Student: The target is FliW, a flagellar assembly factor from Bacillales: MEEGNTVSATTSVYHFEQGIPGFEHLHHFVFSDLEQELPIKLMQSVDDQEISLLIVNPFFFYPEYEWELSDSAKQELQIQTEQDIEIWSILTMATEPSEATINLLAPLVLNPNQMTGKQLILHDSTYSSRAPLNRT

The starting binder is a nanobody, numbered sequentially rather than by an antibody scheme: QVQLVESGGGLVQPGGSLRLSCVDSRSTFGSILDNWYRQAPGKERELVAALLVEIILGYADSVKGRFTISRDNAKNTVYLQMRDLKPEDTAVYYCNLIYGEFIPSNPWGQGTQVTVSS

Computed backbone of the complex, before any changes:
């Protein structure tokens, strides 16, 4: 049996050195799939169990979504190749379900190889912080 | 406490149709992620269909083209329309509804039995 040689305790805790806007004091987050292979995850604070956010793969909803990651952000997140990059957007519900939005202005950038993350603000873009989830 | 009620199951012949319903009587607002699962005897529960708000995220390969997930927000009801039913669709069907950042600790109801046999 190889279980003793191949099994280790693996933590998927991501470090957000500056937290995220509005929660700058929360530095450790875990990300879990709500369902296998769906473009949606739960982002939960390890530091405050009452803080949870729904996040979606923005490219599933906006295939044209595109922006350039700055050299300073790459250095901070220890990004060297495209395999070091995951992009997610925070989902916000509205009273009317058809008015749900995703934050394309301030994406979450994760490095799954270094377990680092940051919420960027795309200051000079025309992307909305409240882009409609349902584009029809 | 989650109070999901699945209904609409029954005994049907191959090629038949059924429409399953899922209601959460506690909620006055719509869920954001609506899922249907099924569990056949001796098998693990599998995801059949997923709906994010008004966007269909996908279907299990075995049911594509035959099943349709939908939601009536006015009735706070999620549906699974099943057509061209086959014996391998026999299972207990469960819904699972997620509301914003709230994730219930016990997301399952009793389910509704679908039996497809000649």
């Amino acid at each position: 049996m190889e279980e003793g040689n191949t099994v280790s305790a693996t933590t998927s805790v991501y470090h957000f050195e500056q937290g995220i806007p509005g929660f700058e004091h929360l530095h450790h987050f875990v990300f879990s799939d709500l369902e296998q292979e769906l473009p949606i995850k739960l982002m939960q604070s390890v530091d405050d169990q009452e803080i949870s956010l729904l996040i979606v793969n923005p490219f599933f909803f906006y295939p044209e979504y595109e922006w350039e990651l700055s050299d300073s952000a790459k250095q901070e997140l220890q990004i060297q190749t495209e395999q070091d990059i995951e992009i997610w957007s925070i989902l916000t519900m509205a009273t009317e379900p058809s008015e749900a939005t995703i934050n394309l202005l301030a994406p979450l950038v994760l490095n799954p190889n270094q377990m680092t993350g940051k919420q960027l603000i795309l200051h000079d873009s025309t992307y909305s912080s409240r882009a409609p989830l349902n584009r029809t | 406490q989650v109070q999901l009620v699945e209904s609409g199951g029954g005994l049907v012949q191959p090629g038949g149709s059924l429409r399953l319903s899922c209601v959460d009587s506690r909620s006055t607002f719509g869920s954001i992620l609506d899922n249907w699962y099924r569990q056949a005897p001796g098998k693990e529960r599998e995801l059949v269909a997923a709906l994010l708000v008004e966007i269909i995220l996908g279907y299990a390969d075995s049911v594509k083209g035959r099943f349709t997930i939908s939601r009536d927000n006015a009735k706070n009801t999620v549906y699974l329309q099943m057509r061209d039913l086959k014996p391998e669709d026999t299972a207990v069907y469960y819904c699972n509804l997620i509301y914003g950042e709230f994730i219930p600790s016990n997301p399952w109801g009793q389910g509704t039995q679908v039996t497809v046999s000649s």

What is the site like?

Tutor: It is largely hydrophobic. The target offers Leu34, Leu38 and Leu133 in loops, Ile40 and Leu54 in strands, and helical Phe60 and Phe61, alongside acidic Glu35 and Glu96. All structures and binding changes here are computed, with no measurement to confirm them.

Student: Does I55V/I56V bring about stronger predicted binding than the starting sequence?

Tutor: Yes, stronger binding is predicted, and this becomes the parent sequence. Each CDR2 mutation removes one carbon. Val55 keeps the isoleucine's contacts with target Phe61, Leu133 and Asn134, while position 56, previously without a steady partner, grazes target Phe60. These small differences don't clearly explain the gain.

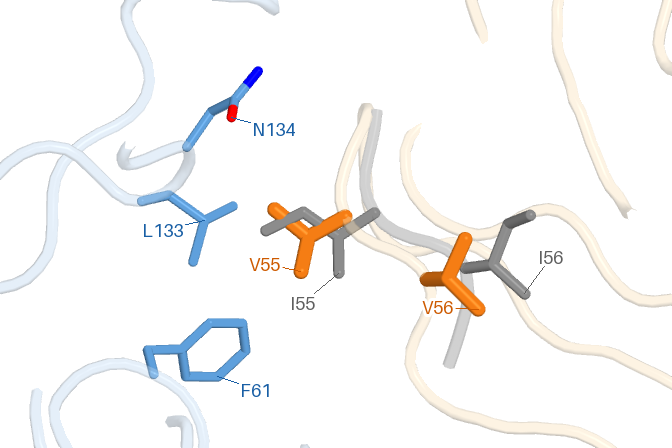
I55V/I56V near target Phe61, Leu133 and Asn134, with old side chains gray, new ones orange and target residues blue. Dashes in these pictures mark polar contacts in a single prediction; the text follows the consensus of the predictions, so the two can differ.

Student: Would I32V/E54Q/I103Y make a better or a worse binder?

Tutor: A worse one, by prediction. In CDR1, the shorter Val32 keeps target Leu54 but loses Met93. Binder Gln54 adds contact with target Pro97 but lacks the glutamate's hydrogen bond to Asn134. Either loss could matter; CDR3 position 103 has no steady contact before or after.

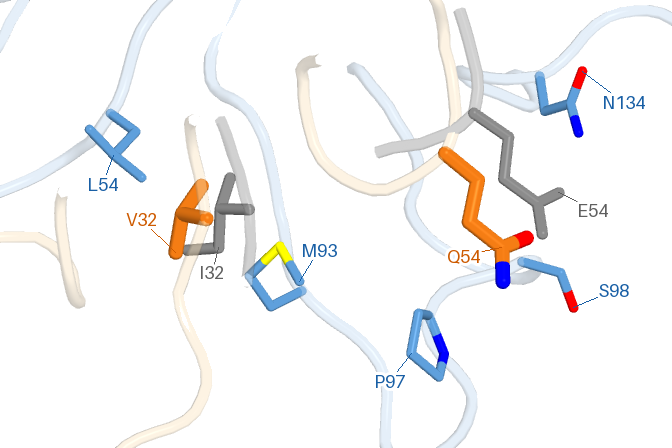
E54Q and I32V with target Leu54, Met93, Pro97 and Asn134.

Student: Does the L52G/P104F mutant outperform the parent sequence?

Tutor: No, it is predicted to underperform badly, with no reliable binding arrangement. Binder Leu52 rests against target Ile40, Phe61 and Leu133, and glycine plausibly leaves a hydrophobic hollow unfilled. Pro104 in CDR3 has no steady contact to lose, though its replacement could alter the loop.

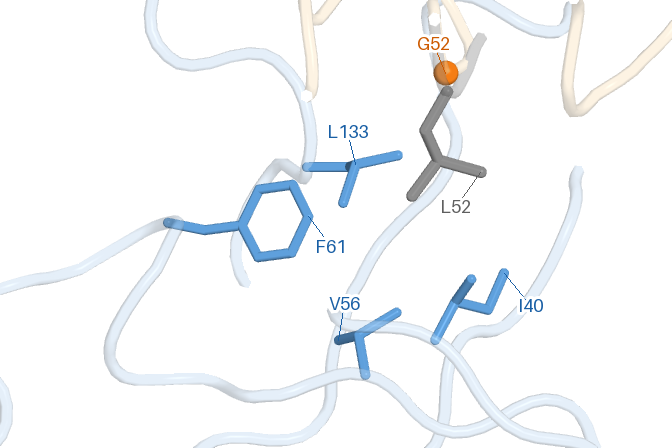
L52G, overlaid on the parent's pose, with target Ile40, Phe61 and Leu133.

Student: Is I32Y/L33H/F102Y likely to strengthen binding?

Tutor: No, it is expected to weaken it greatly, and the model cannot place the binder confidently. In the parent, Ile32 meets target Leu54 and Met93, Leu33 meets Leu38, and Phe102 meets Leu42. Each mutation brings polar atoms to a greasy contact, which may be costly.

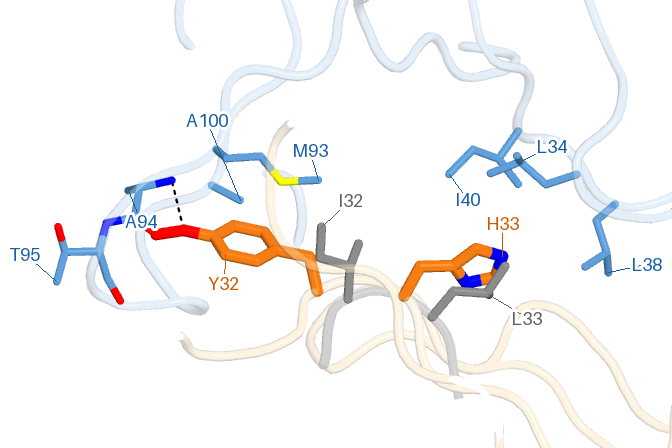
I32Y/L33H with target Leu34, Leu38, Ile40 and Met93.

Student: Does A50V/V53F/E54Y bring stronger binding?

Tutor: No, predicted binding weakens sharply, and no dependable pose emerges. Binder Ala50 lies against target Leu38, Val53 against Met93, Pro97 and Leu133, and Glu54 hydrogen-bonds to Asn134. Enlarging all three CDR2 residues together may crowd the interface, but no single one can be blamed.

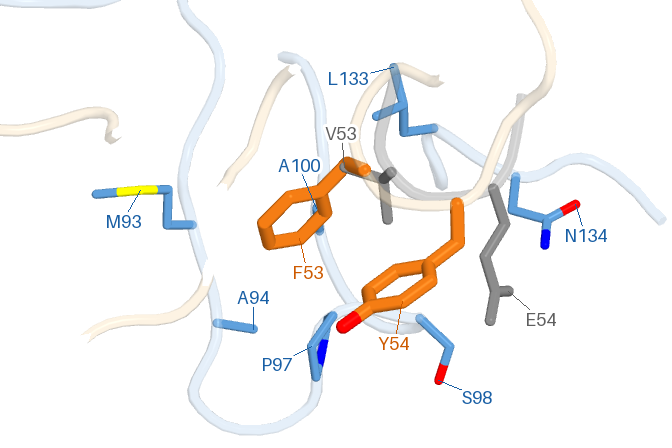
V53F/E54Y with target Met93, Pro97, Leu133 and Asn134.

Student: Is the binder better or worse with A50Y/V56L/I98F?

Tutor: Much worse in the prediction, with its placement uncertain. Binder Val56 and Ile98 only brush target Phe60 and Leu34, whereas Ala50 already sits against Leu38. Both mutants that enlarge position 50 fare poorly, suggesting little room there, although each carries other mutations.

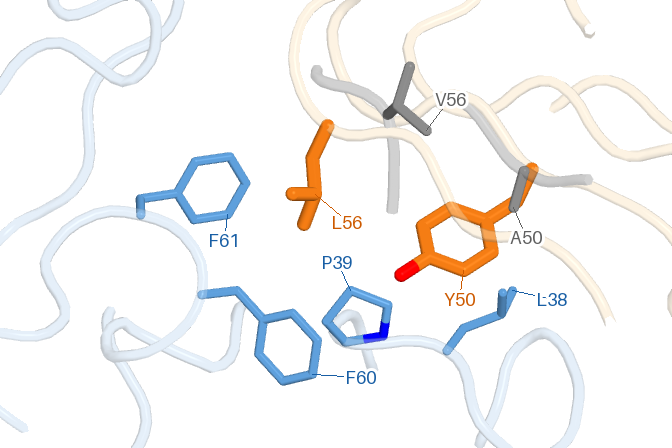
A50Y/V56L with target Leu38, Pro39, Phe60 and Phe61.

Student: Does L33V/L57M outperform the parent sequence?

Tutor: No, it is computed to fall far short, without a trustworthy pose. Binder Leu33 touches target Leu38, and Leu57 in CDR2 spans Leu38, Pro39, Phe60 and Phe61. Both replacements remain hydrophobic, so shape may be the issue: valine is shorter, and methionine is unbranched and more flexible.

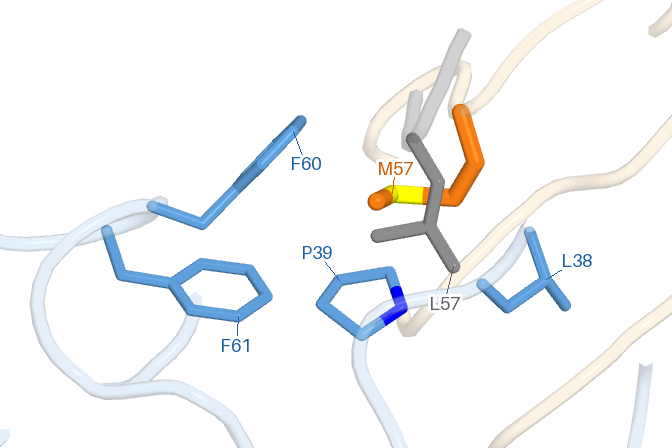
L57M with target Leu38, Pro39, Phe60 and Phe61.

Student: Is I32F/L52V likely to tighten binding?

Tutor: No, it probably weakens it severely; the prediction yields no convincing complex. Binder Phe32 adds bulk where isoleucine meets target Leu54 and Met93, while Val52 may be too short to match leucine's contacts with target Ile40, Phe61 and Leu133.

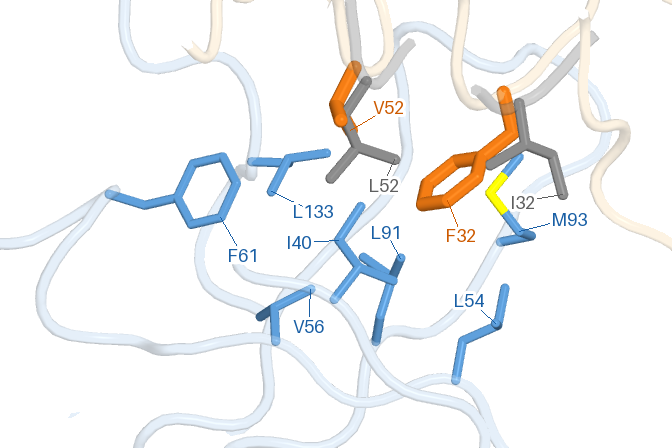
L52V/I32F with target Ile40, Leu54, Phe61, Met93 and Leu133.

Student: Does E54G/L57P give stronger binding?

Tutor: No, modelled binding drops steeply, and the pose is unresolved. The binder gives up the glutamate that bonds to target Asn134 and the leucine that covers Leu38, Pro39, Phe60 and Phe61. Glycine loosens a backbone and proline constrains it, so together they may also reshape CDR2.

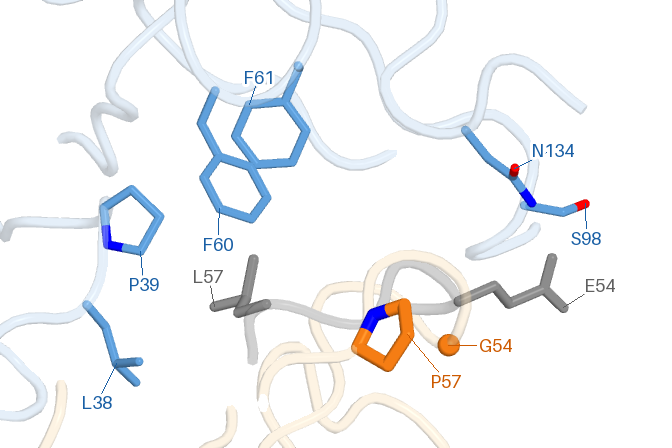
L57P/E54G, overlaid on the parent's pose, with target Leu38, Phe60, Phe61 and Asn134.

Student: Does G58Y/G100L make it a better or a worse binder?

Tutor: A better binder is predicted, and it becomes the parent sequence. Neither glycine has a steady target contact. Now Tyr58 in CDR2 lies against target Leu38, and Leu100 in CDR3 reaches target Leu54. Both cover additional hydrophobic surface, a plausible source of the gain.

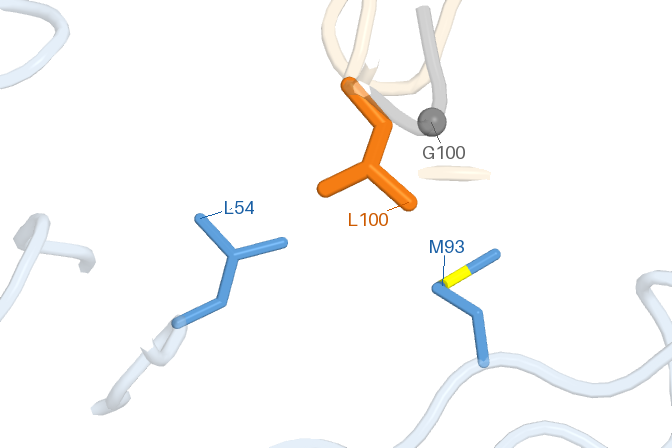
G100L with target Leu54 and Met93.

Student: Does L52I/Y58S outperform this parent?

Tutor: No, it is expected to do far worse, with no credible docking position. Serine removes the binder's new ring against target Leu38. Isoleucine matches leucine's size but branches closer to the backbone, which may fit poorly among target Ile40, Phe61 and Leu133.

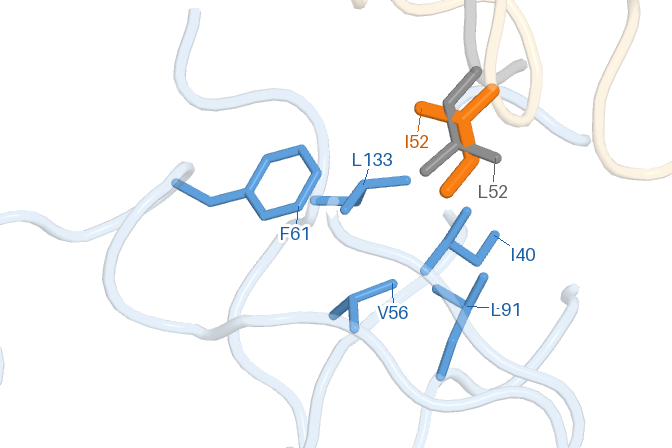
L52I with target Ile40, Phe61 and Leu133.

Student: Is L52F/Y58N/I103D likely to strengthen binding?

Tutor: No, the prediction is weaker binding. Binder Phe52 keeps target Ile40 and Leu133, trading Phe61 for Val56 and Leu91, and binder Leu57 gains Ile40. However, Asn58 loses target Leu38, and Asp103 loses a faint touch on Leu34. Those polar replacements may outweigh any benefit from the ring.

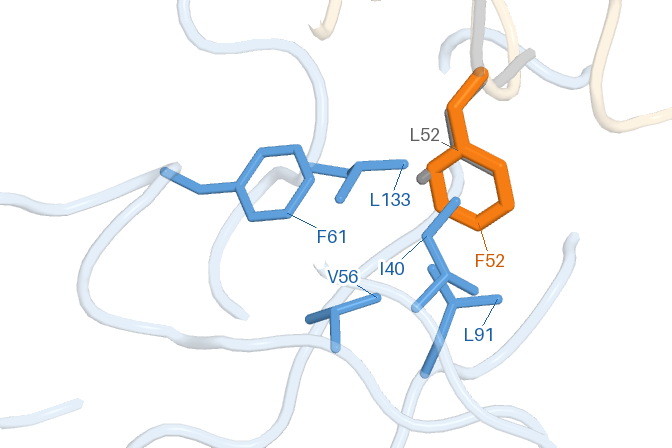
L52F with target Ile40, Val56, Phe61, Leu91 and Leu133.

Student: Does V53F/L57P/P104F bring about stronger binding?

Tutor: Yes, stronger binding is predicted, making this the parent sequence. Binder Phe53 keeps target Met93, Pro97 and Leu133 and adds Ile40 and Leu91, while Phe104 gains Leu42. Pro57 retains only a light touch on target Phe60. Elsewhere, binder Leu52 lets go of Ile40 and Leu133, Ile32 leaves Leu54, and Leu33 picks up Leu34 and Ile40.

Each of these mutations appears earlier in a mutant predicted to be far worse, so context matters. Perhaps the smaller proline lets CDR2 settle with the new ring against the hydrophobic surface.

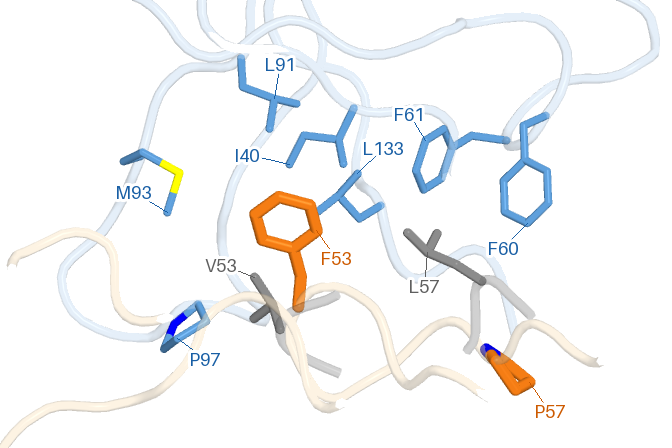
V53F/L57P with target Ile40, Phe60, Leu91, Met93, Pro97 and Leu133.

Student: Would E54W/Y58H leave a better or a worse binder?

Tutor: A worse one, as modelled. Binder Glu54 now lies near target Glu96, a like charge. Tryptophan removes that repulsion and contacts target Glu96, Pro97 and Ser98. But binder His58 keeps only Leu38, whereas tyrosine now also reaches Phe60, and that loss may dominate.

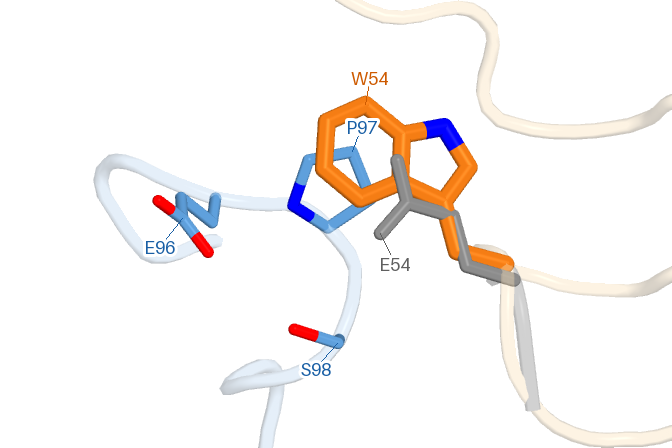
E54W with target Glu96, Pro97 and Ser98.

Student: Does F53W/E54I/Y58L outperform the parent sequence?

Tutor: No, it is predicted to underperform by a wide margin. The pose shifts, and binder Trp53 keeps target Met93 and Pro97 but loses Ile40, Leu91 and Leu133, suggesting the ring is too large. Binder Ile54 still touches Pro97, and Leu58 still touches Leu38 and Phe60, but Leu33 loses Leu34 and Ile40.

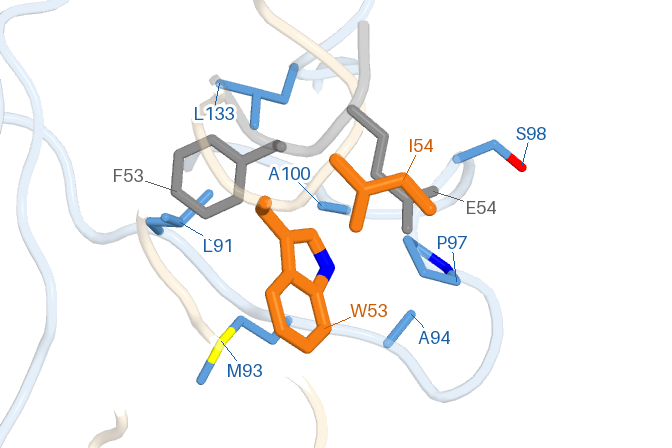
F53W/E54I with target Leu91, Met93, Pro97 and Leu133.

Student: Is Y58L/I103Y/F104L likely to strengthen binding?

Tutor: No, it is expected to weaken it. Binder Leu58 retains target Leu38 and Phe60, and Tyr103 adds Leu42 to its Leu34 contact. However, binder Leu104 loses Leu42, and framework Leu47 loses Glu35. Rings may cover the surface better at 58 and 104, though the contacts don't settle it.

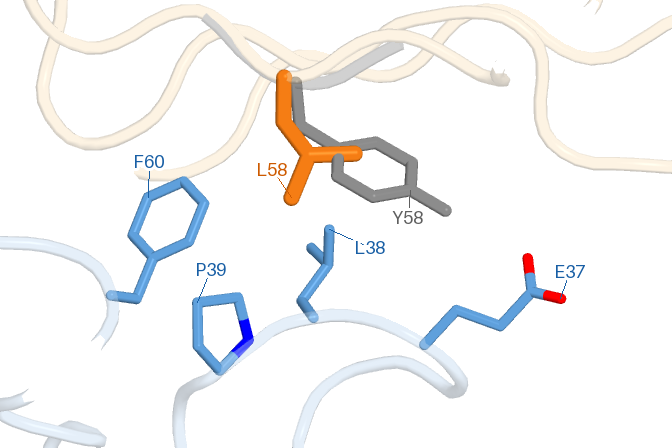
Y58L with target Glu37, Leu38, Pro39 and Phe60.

Student: Which design comes out best overall?

Tutor: The one carrying V53F/I55V/I56V/L57P/G58Y/G100L/P104F, predicted to bind far better than the start, with a confidently modelled interface: QVQLVESGGGLVQPGGSLRLSCVDSRSTFGSILDNWYRQAPGKERELVAALLFEVVPYYADSVKGRFTISRDNAKNTVYLQMRDLKPEDTAVYYCNLIYLEFIFSNPWGQGTQVTVSS

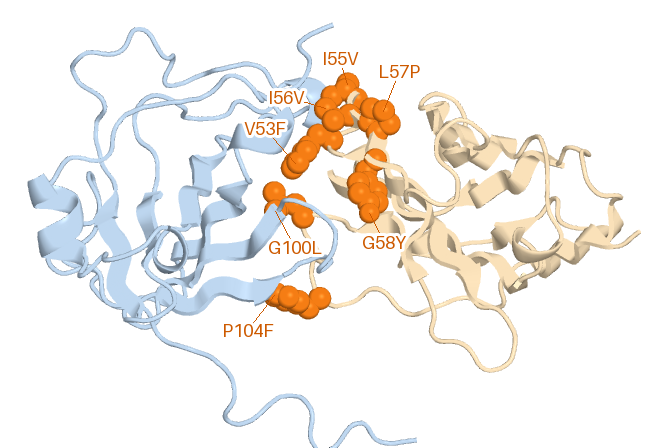
The final complex, with the target pale blue, the binder pale orange and side chains that differ from the start as orange spheres.

Student: What does this target want from a binder?

Tutor: The predictions favor broad hydrophobic coverage, led by CDR2. Binder Phe53 sits among target Ile40, Leu91, Met93, Pro97 and Leu133, Tyr58 covers Leu38 and Phe60, and valines suit 55 and 56. Binder Leu33 spans target Leu34, Leu38 and Ile40, while in CDR3, Leu100 and Phe104 reach target Leu54 and Leu42. Framework Tyr37 supplies a hydrogen bond to target Glu35.

They also favor keeping binder Ala50 small, leucine at 52, and Glu54 despite its acidic neighbor. They disfavor tryptophan at 53, smaller residues at 58, and polar groups at the greasy CDR1 contacts. Since every mutant combines mutations, these preferences are inferences, and Phe53, Pro57 and Phe104 are best carried forward together.